User: The target is thioredoxin-dependent peroxiredoxin.

Target sequence: MKNTQETIALPDFDVALVKNDIQSSVNLSTLIQDSGRGLVLYFYPKDNTQGCSVQAVDFSHLKEQFENKGYQIIGVSRDGVKSHQSFITKKSLDIPLISDPDEKLCQYFDVIKEKMMYGKTHLGVVRSTFVFDNSGQMTASYRNVKAKEHAEKLLETL

Starting binder: MSKEEIADIYIEEANRAIENKDFKKADKIMSEMLAFMESSGMDPKEVIKKLKRFLKILQSHDESIFGDFIDERDEGIEFLKSMIKELKEELKQ

This is the structural model for those sequences.
């Protein structure tokens, strides 16, 4: 469900960004400032699962349309840099991915929640998307989204 | 019927629920199977076999069956892998 009242400042700390085979340490506010573009920052549970692959491929296919509306797209999961590199290669992704194995970014956006599977509870990343304008201000958040069709629906709102 | 045969019936019923796209029913059936295997005192080696059997069933289905529930499929797979790993570690001790 879209939320236009939630505000979360971009973090002061650097994140590990994987673009193609290159990893770098970036500050998300600086990335927005340098590009002059807003940011679609989406969180997903795990590389190479079917749901996460569908979402990543959809965002990658729509990248140019998001850019035409002034937005760049970055995905986040707790997987390591090498997993992201493989995921990007296997799925031919055109978007960069943040590696968050220590959960620092996930905890900052409060996307780790209790989940139930077969009557048992566990903590996991809830599929979520946060939209920032080109000034670095959050303009929308979407928590607990479905992988299918989310990228297309999000694009229509921008 | 043996404990193992009863667990197999749960697995078959859960798979039929998946094939009928009744994913809440499949989740409930699997919750009941886990409770049954624990309460009946089933041999941990046999528990692992049953978990692996259902893991293979989940892996054999994709988005064409699961649709909007693809995340529940993926989570079920990861949960079963974790449970199998924990049981195998306990058997080493």
């Amino acid at each position: 469900m879209k939320n236009t009242q939630e505000t979360i400042a971009l973090p002061d700390f650097d994140v590990a960004l994987v673009k193609n085979d290159i990893q770098s340490s970036v500050n998300l506010s600086t990335l927005i400032q340098d590009s002059g573009r807003g940011l679609v920052l989406y969180f997903y549970p795990k590389d190479n699962t079917q749901g996460c692959s569908v979402q990543a491929v959809d965002f990658s296919h729509l990248k140019e349309q998001f850019e035409n509306k002034g937005y760049q797209i970055i995905g986040v999961s707790r997987d390591g840099v090498k997993s992201h590199q493989s995921f990007i290669t296997k799925k031919s992704l055109d978007i960069p991915l943040i590696s968050d194995p220590d959960e620092k970014l996930c905890q900052y956006f409060d996307v780790i929640k209790e989940k139930m599977m077969y009557g048992k509870t566990h903590l996991g990343v809830v599929r979520s998307t946060f939209v920032f304008d080109n000034s670095g201000q959050m303009t929308a958040s979407y928590r607990n989204v479905k992988a299918k069709e989310h990228a297309e629906k999000l694009l229509e709102t921008l | 019927m043996s404990k193992e045969e009863i667990a197999d019936i749960y697995i078959e019923e859960a798979n039929r629920a998946i094939e009928n796209k009744d994913f809440k029913k499949a989740d409930k059936i699997m919750s009941e199977m886990l409770a049954f295997m624990e309460s009946s005192g089933m041999d941990p080696k046999e528990v692992i076999k049953k978990l692996k059997r259902f893991l293979k069933i989940l892996q054999s289905h994709d988005e064409s069956i699961f649709g909007d529930f693809i995340d529940e499929r993926d989570e079920g797979i990861e949960f079963l892998k974790s449970m199998i790993k924990e049981l195998k570690e306990e058997l080493k001790q």

Advisor: All structures and binding effects here are computed predictions that would need testing by experiment.

User: In the binder, Glu63 has a backbone hydrogen bond to target Gln50 and a salt bridge to target Lys148, while Glu78 rests against target Lys46. Could Glu63Trp + Glu78Asp weaken the interaction?

Advisor: Unlikely; it is predicted to strengthen it. Trp63 gives up the salt bridge but lies against target Gln50 and Val54, hydrogen bonding to the former, and Asp78 forms a salt bridge with target Lys46. Added nonpolar contact, better charge pairing or both may outweigh what is lost. Both edits enter the running best.

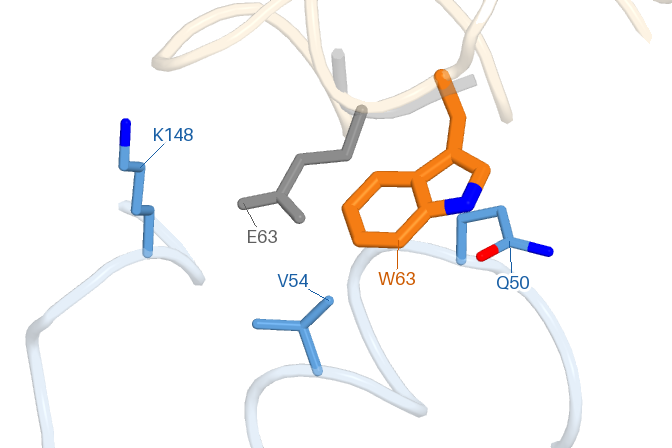
Glu63Trp beside target Gln50, Val54 and Lys148, with the old side chain gray, the new one orange and target residues blue. Each close-up shows one of several predicted models, with close polar atoms joined by dashes; some don't hold up in repeat predictions, and the text doesn't count them.

User: Phe79, in binder helix 4, contacts target Met117, Tyr118 and Lys120. Identify the impact of Phe79Leu on binding strength.

Advisor: Predicted binding strength increases. Leu79 keeps those partners, and binder Leu34, Phe54 and Glu72 now reach target Lys120, Tyr118 and Met117, respectively, although hydrogen bonds to target Thr49 and Gln50 are lost. The smaller hydrophobic side chain probably lets its neighbors settle closer. Phe79Leu joins the running best.

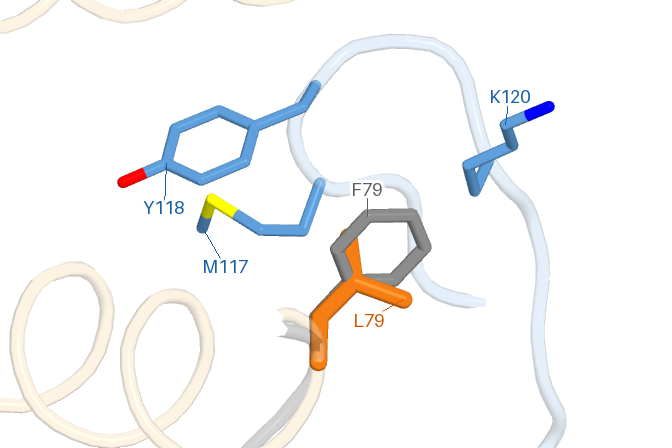
Phe79Leu with target Met117, Tyr118 and Lys120.

User: In a binder loop, Trp63 covers target Gln50 and Val54, and Asp68 meets target Lys146. Is binding lower or higher after Trp63Asp + Asp68Gln?

Advisor: Much lower, by prediction, so the running best stands. Asp63 reaches only target Gln50, and Gln68 just grazes target Lys146 and Lys148. Uncovering target Val54 and removing a negative charge near lysines could each contribute.

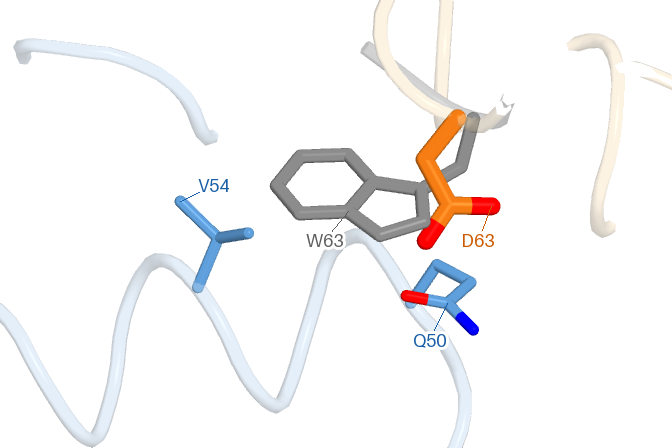
Trp63Asp with target Gln50 and Val54.

User: Leu58 in helix 3 brushes target Tyr118. Asp74 in helix 4 contacts target Thr49 and Gln50 and hydrogen bonds to the backbone of target Gln50 and Gly51. Judge the Leu58Ile + Asp74Glu variant: does binding drop?

Advisor: Yes, predicted binding drops, and neither edit is kept. Ile58 remains peripheral, while Glu74 retains only target Thr49. The extra methylene probably pushes the carboxylate out of position for the backbone hydrogen bonds, though this round does not separate the edits.

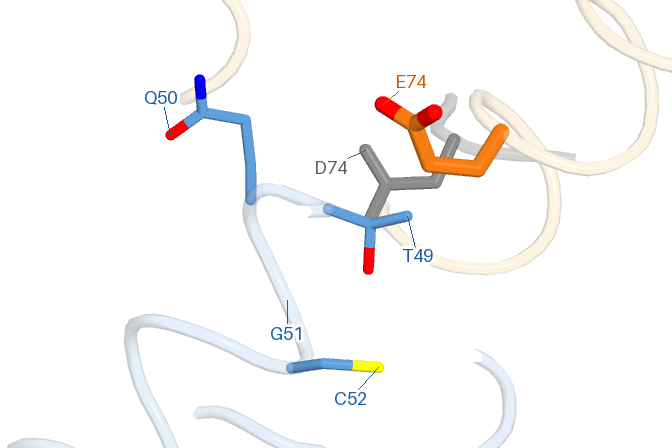
Asp74Glu with target Thr49, Gln50, Gly51 and Cys52.

User: In helix 4, Leu79 sits against target Met117, Tyr118 and Lys120, and Met83 skims that lysine. Could Leu79Asp + Met83Glu weaken the interaction?

Advisor: Yes, it is expected to weaken it greatly, and the pair is discarded. Asp79 hydrogen bonds to target His122 and Glu83 forms a salt bridge with target Lys120, but the leucine's contacts vanish and binder Leu80 leaves target Tyr118. New polar links apparently cannot replace hydrophobic packing here.

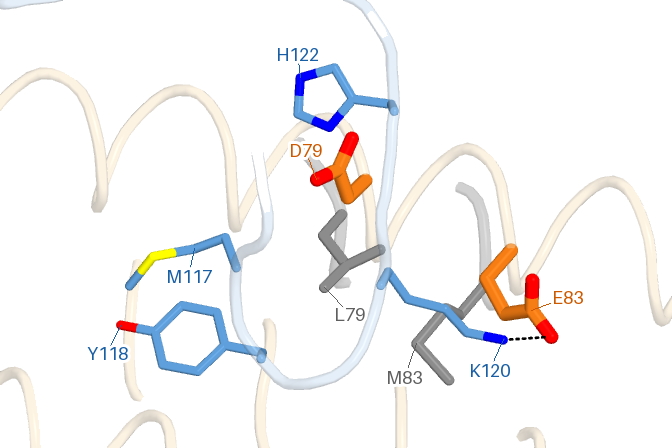
Leu79Asp + Met83Glu with target Met117, Tyr118, Lys120 and His122.

User: Asp27 in helix 2 lies against target Tyr118 and hydrogen bonds to its backbone, while Arg73 in helix 4 hardly reaches target Gln50. Identify the impact of Asp27Glu + Arg73Phe.

Advisor: Computed binding strength decreases sharply, leaving the running best unchanged. Glu27 touches target Met117 and Tyr118 without the hydrogen bond, and Phe73 stays marginal. The bond may require aspartate's shorter reach, but replacing the arginine could also cost something.

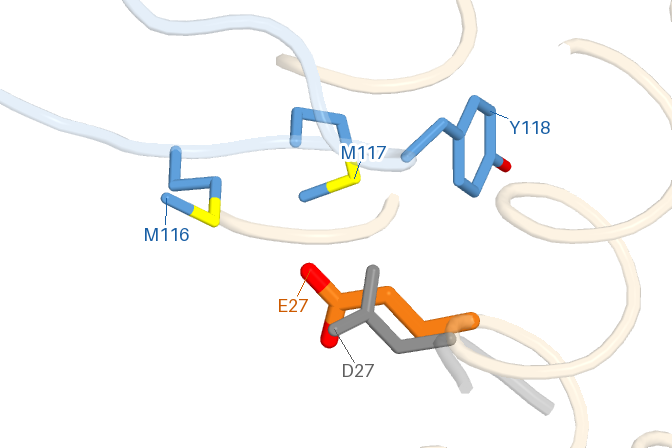
Asp27Glu with target Met116, Met117 and Tyr118.

User: Asp71 in helix 4 makes a salt bridge with target Arg127. Is binding lower or higher after Asp71Leu?

Advisor: Far lower in the prediction, and the edit is dropped. The binder can no longer be placed reliably, so there are no new contacts to describe. Leucine cannot pair with arginine's charge, and this lone edit suggests that the salt bridge anchors the interface.

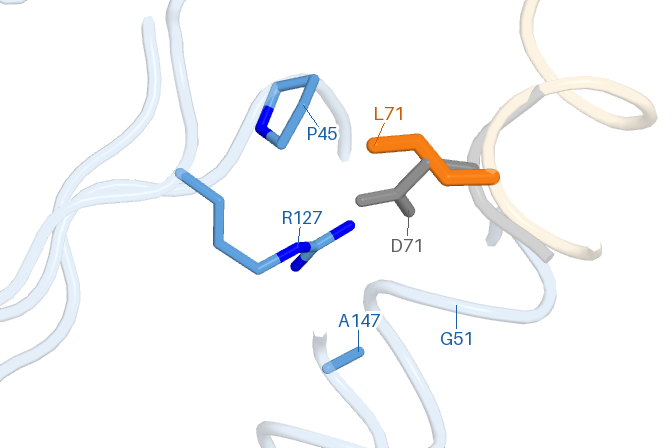
Asp71Leu with target Pro45, Gly51, Arg127 and Ala147.

User: Also in helix 4, Ile70 rests on target Gln50 and Gly51, and Leu80 on target Tyr118. Judge Ile70Val + Leu80Val: does binding drop?

Advisor: Yes, modelled binding drops steeply, so the running best stays. Val70 keeps the same partners, but Val80 scarcely reaches target Tyr118. Each side chain loses a carbon, which probably loosens packing at one or both sites.

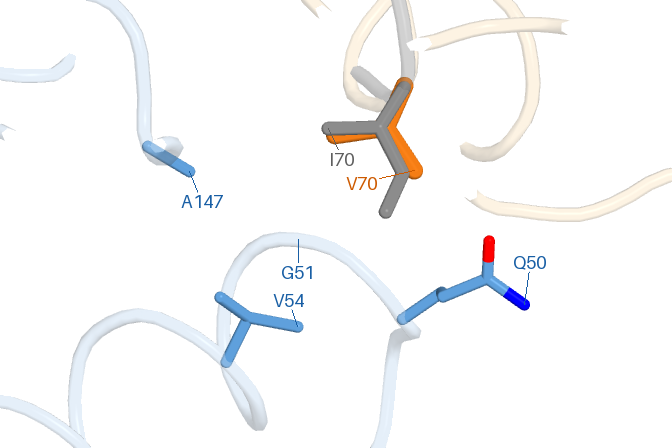
Ile70Val with target Gln50, Gly51, Val54 and Ala147.

User: Ser31 in helix 2 contacts target Tyr118, and binder Arg73 grazes target Gln50. Could Ser31Leu + Arg73Asn weaken the interaction?

Advisor: Yes, a large weakening is predicted, and both edits are set aside. The new residues keep the same neighbors, yet binder Leu34 loses its contact with target Lys120, and binder Glu38 its salt bridge to it. Leucine's bulk may shift the fit against this target loop, but the contacts do not clearly explain so large a loss.

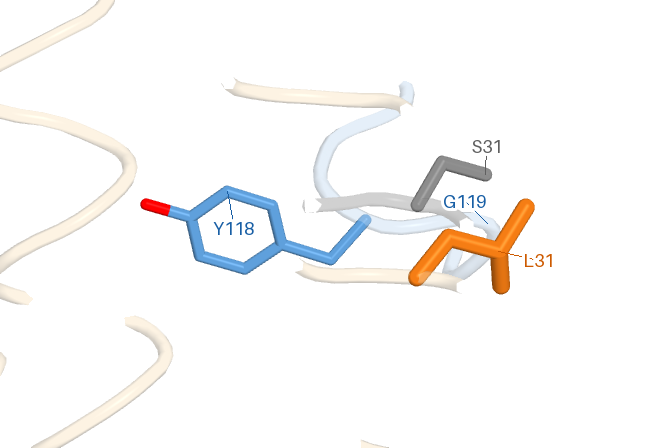
Ser31Leu with target Tyr118 and Gly119.

User: Binder Leu79 spans target Met117, Tyr118 and Lys120. Identify the impact of Leu79Ile.

Advisor: Predicted binding strength decreases, so leucine stays. Ile79 holds only target Met117, and binder Leu34 and Glu38 again let go of target Lys120. Since the two side chains are isomers, shape is the likely cause: branching next to the backbone seems to fit this patch less well.

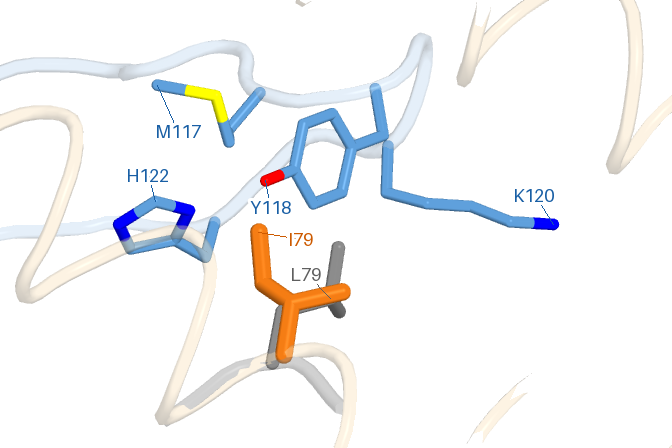
Leu79Ile with target Met117, Tyr118, Lys120 and His122.

User: Binder Asp27 hydrogen bonds to the backbone of target Tyr118, and binder Arg73 sits at the fringe of target Gln50. Is binding lower or higher after Asp27Ser + Arg73Trp?

Advisor: It is computed to be much lower, and neither edit carries forward. Ser27 still touches target Tyr118 but lacks the hydrogen bond, while Trp73 now leans on target Gln50. As with binder Glu27, the missing bond is a plausible cause, though both rounds also replace binder Arg73.

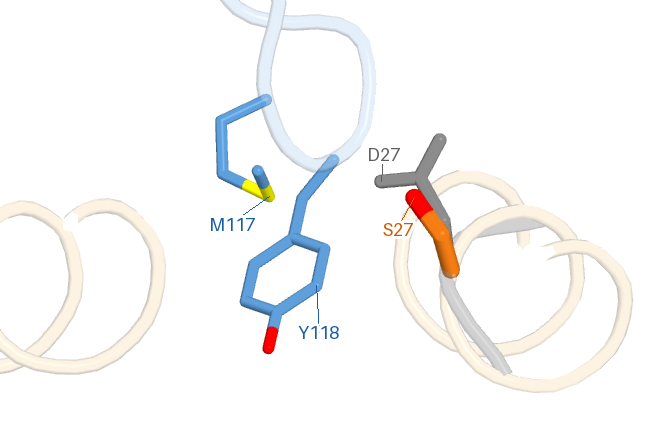
Asp27Ser with target Met117 and Tyr118.

User: Binder Asp68 contacts target Lys146. Glu75 in helix 4 forms a salt bridge with target Lys115 and touches target Met117. Judge Asp68Gln + Glu75Leu: does binding drop?

Advisor: Yes, it is predicted to drop heavily, and the running best holds. Leu75 meets target Lys115, Met117 and His122 without a salt bridge, and Gln68 nearly loses target Lys146. Both edits remove an acid beside a target lysine, so poorer charge matching is a likely reason.

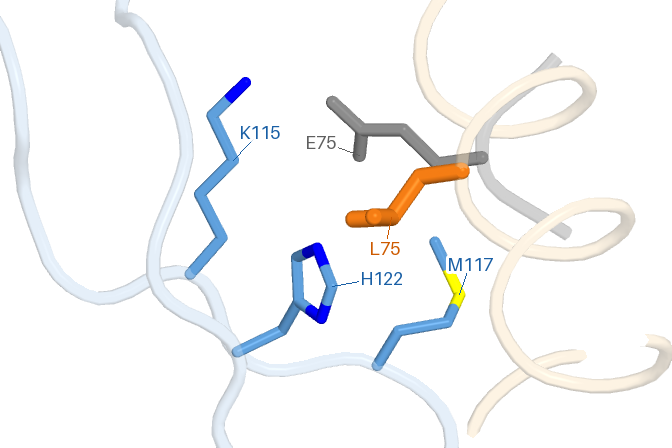
Glu75Leu with target Lys115, Met117 and His122.

User: Binder Ile70 lies over target Gln50 and Gly51. Could Ile70Arg weaken the interaction?

Advisor: Yes, it is expected to weaken it, so isoleucine remains. Arg70 leaves both partners and only brushes target Lys148. A long, positive side chain probably suits neither this close packing nor the nearby lysine.

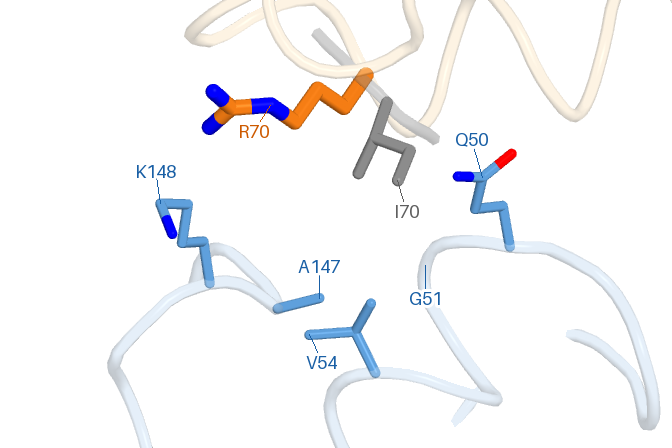
Ile70Arg with target Gln50, Gly51, Val54, Ala147 and Lys148.

User: Binder Asp27 bonds to the backbone of target Tyr118, and binder Ile70 covers target Gln50 and Gly51. Identify the impact of Asp27Phe + Ile70Gln.

Advisor: Modelled binding strength decreases greatly, and the pair is rejected. No dependable bound arrangement emerges, so contacts cannot settle why. Phenylalanine's side chain cannot make the hydrogen bond and glutamine is more polar than isoleucine, so separate parts of the interface may fail together.

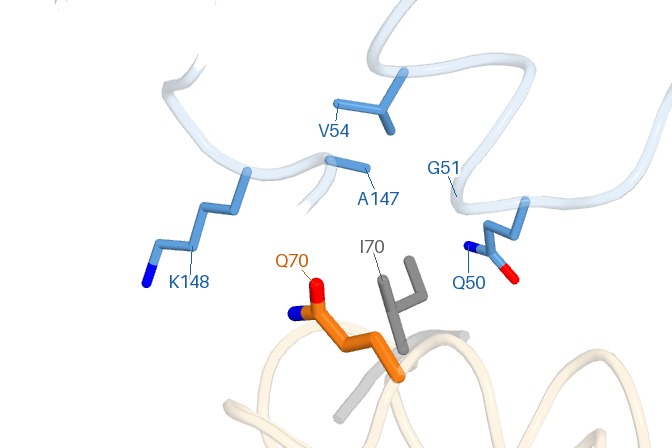
Ile70Gln with target Gln50, Gly51, Val54, Ala147 and Lys148.

User: Binder Asp74 bonds to the backbone of target Gln50 and Gly51, while Gly76 in the same helix makes faint contact with target Met117 and Tyr118. Is binding lower or higher after Asp74Glu + Gly76Gln?

Advisor: Far lower, as predicted, so the running best is unchanged. Glu74 again loses the backbone bonds and keeps only target Thr49. Gln76 presses against target Met117 and Tyr118, while binder Phe54 loses that tyrosine. Crowding where the glycine sat may add to the cost of the lost bonds.

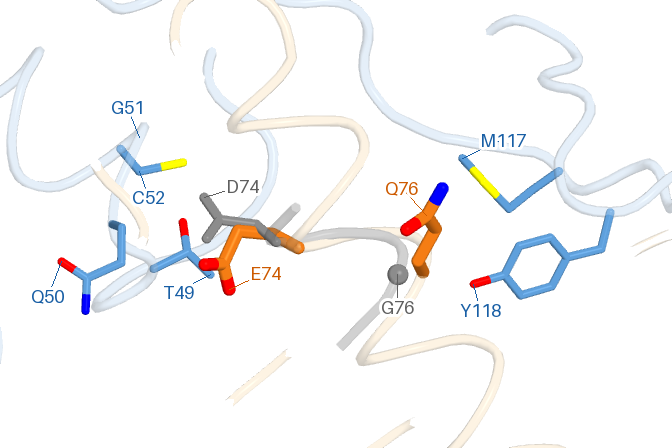
Asp74Glu + Gly76Gln with target Thr49, Gln50, Gly51, Cys52, Met117 and Tyr118.

User: Binder Ser31 touches target Tyr118, and binder Asp68 touches target Lys146. Judge Ser31Met + Asp68Trp: does binding drop?

Advisor: Yes, computed binding drops, and neither edit is kept. Met31 contacts target Tyr118 and Gly119, and Trp68 spreads over target Lys146, Lys148 and Glu149. Binder Glu72 gains a salt bridge to target Lys146 as binder Glu38 loses its own to target Lys120. The broader contact may not repay the removal of an acid near lysines, though the cause is unclear.

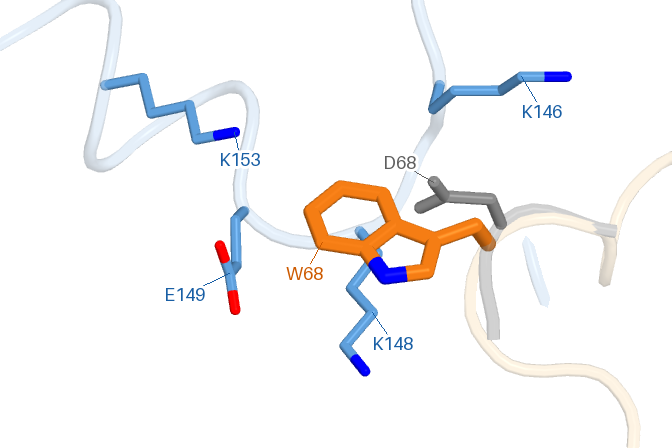
Asp68Trp with target Lys146, Lys148, Glu149 and Lys153.

User: Which design is best overall?

Advisor: The one carrying Glu63Trp + Glu78Asp + Phe79Leu, which is predicted to bind far better than the start.

Final binder: MSKEEIADIYIEEANRAIENKDFKKADKIMSEMLAFMESSGMDPKEVIKKLKRFLKILQSHDWSIFGDFIDERDEGIDLLKSMIKELKEELKQ

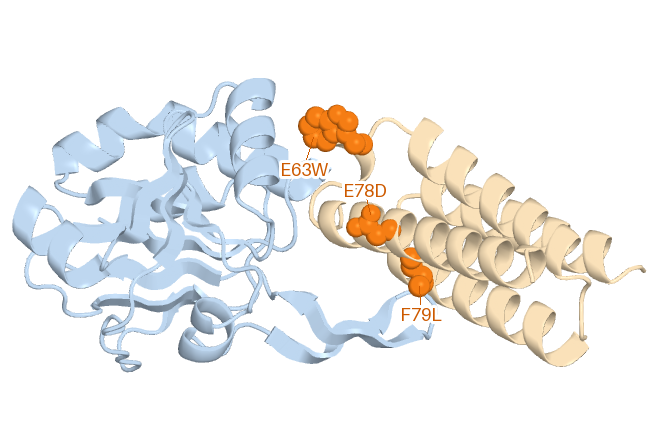
The whole final complex, with the target pale blue, the binder pale orange and the side chains changed by Glu63Trp + Glu78Asp + Phe79Leu as orange spheres.

User: What does this target want from a binder?

Advisor: The predictions favor a binder whose helix 4 combines well-placed acids with closely fitted hydrophobic side chains. Single edits give the clearest evidence: binder Asp71 pairing with target Arg127, binder Ile70 on target Gln50 and Gly51, and binder Leu79 against target Met117, Tyr118 and Lys120, where leucine beats both phenylalanine and isoleucine.

Paired edits support the rest less directly. They favor short aspartates at binder positions 27 and 74 to bond with the target backbone, and acids at 68, 75 and 78 facing target Lys146, Lys115 and Lys46. They also favor binder Trp63 over target Val54 and, around target Tyr118, a full-sized leucine at binder position 80 with small residues at 31 and 76.

The predictions argue against lengthening the backbone-binding aspartates, removing acids beside the target's positive residues, putting charge into hydrophobic contacts, and adding bulk merely to touch more of the target.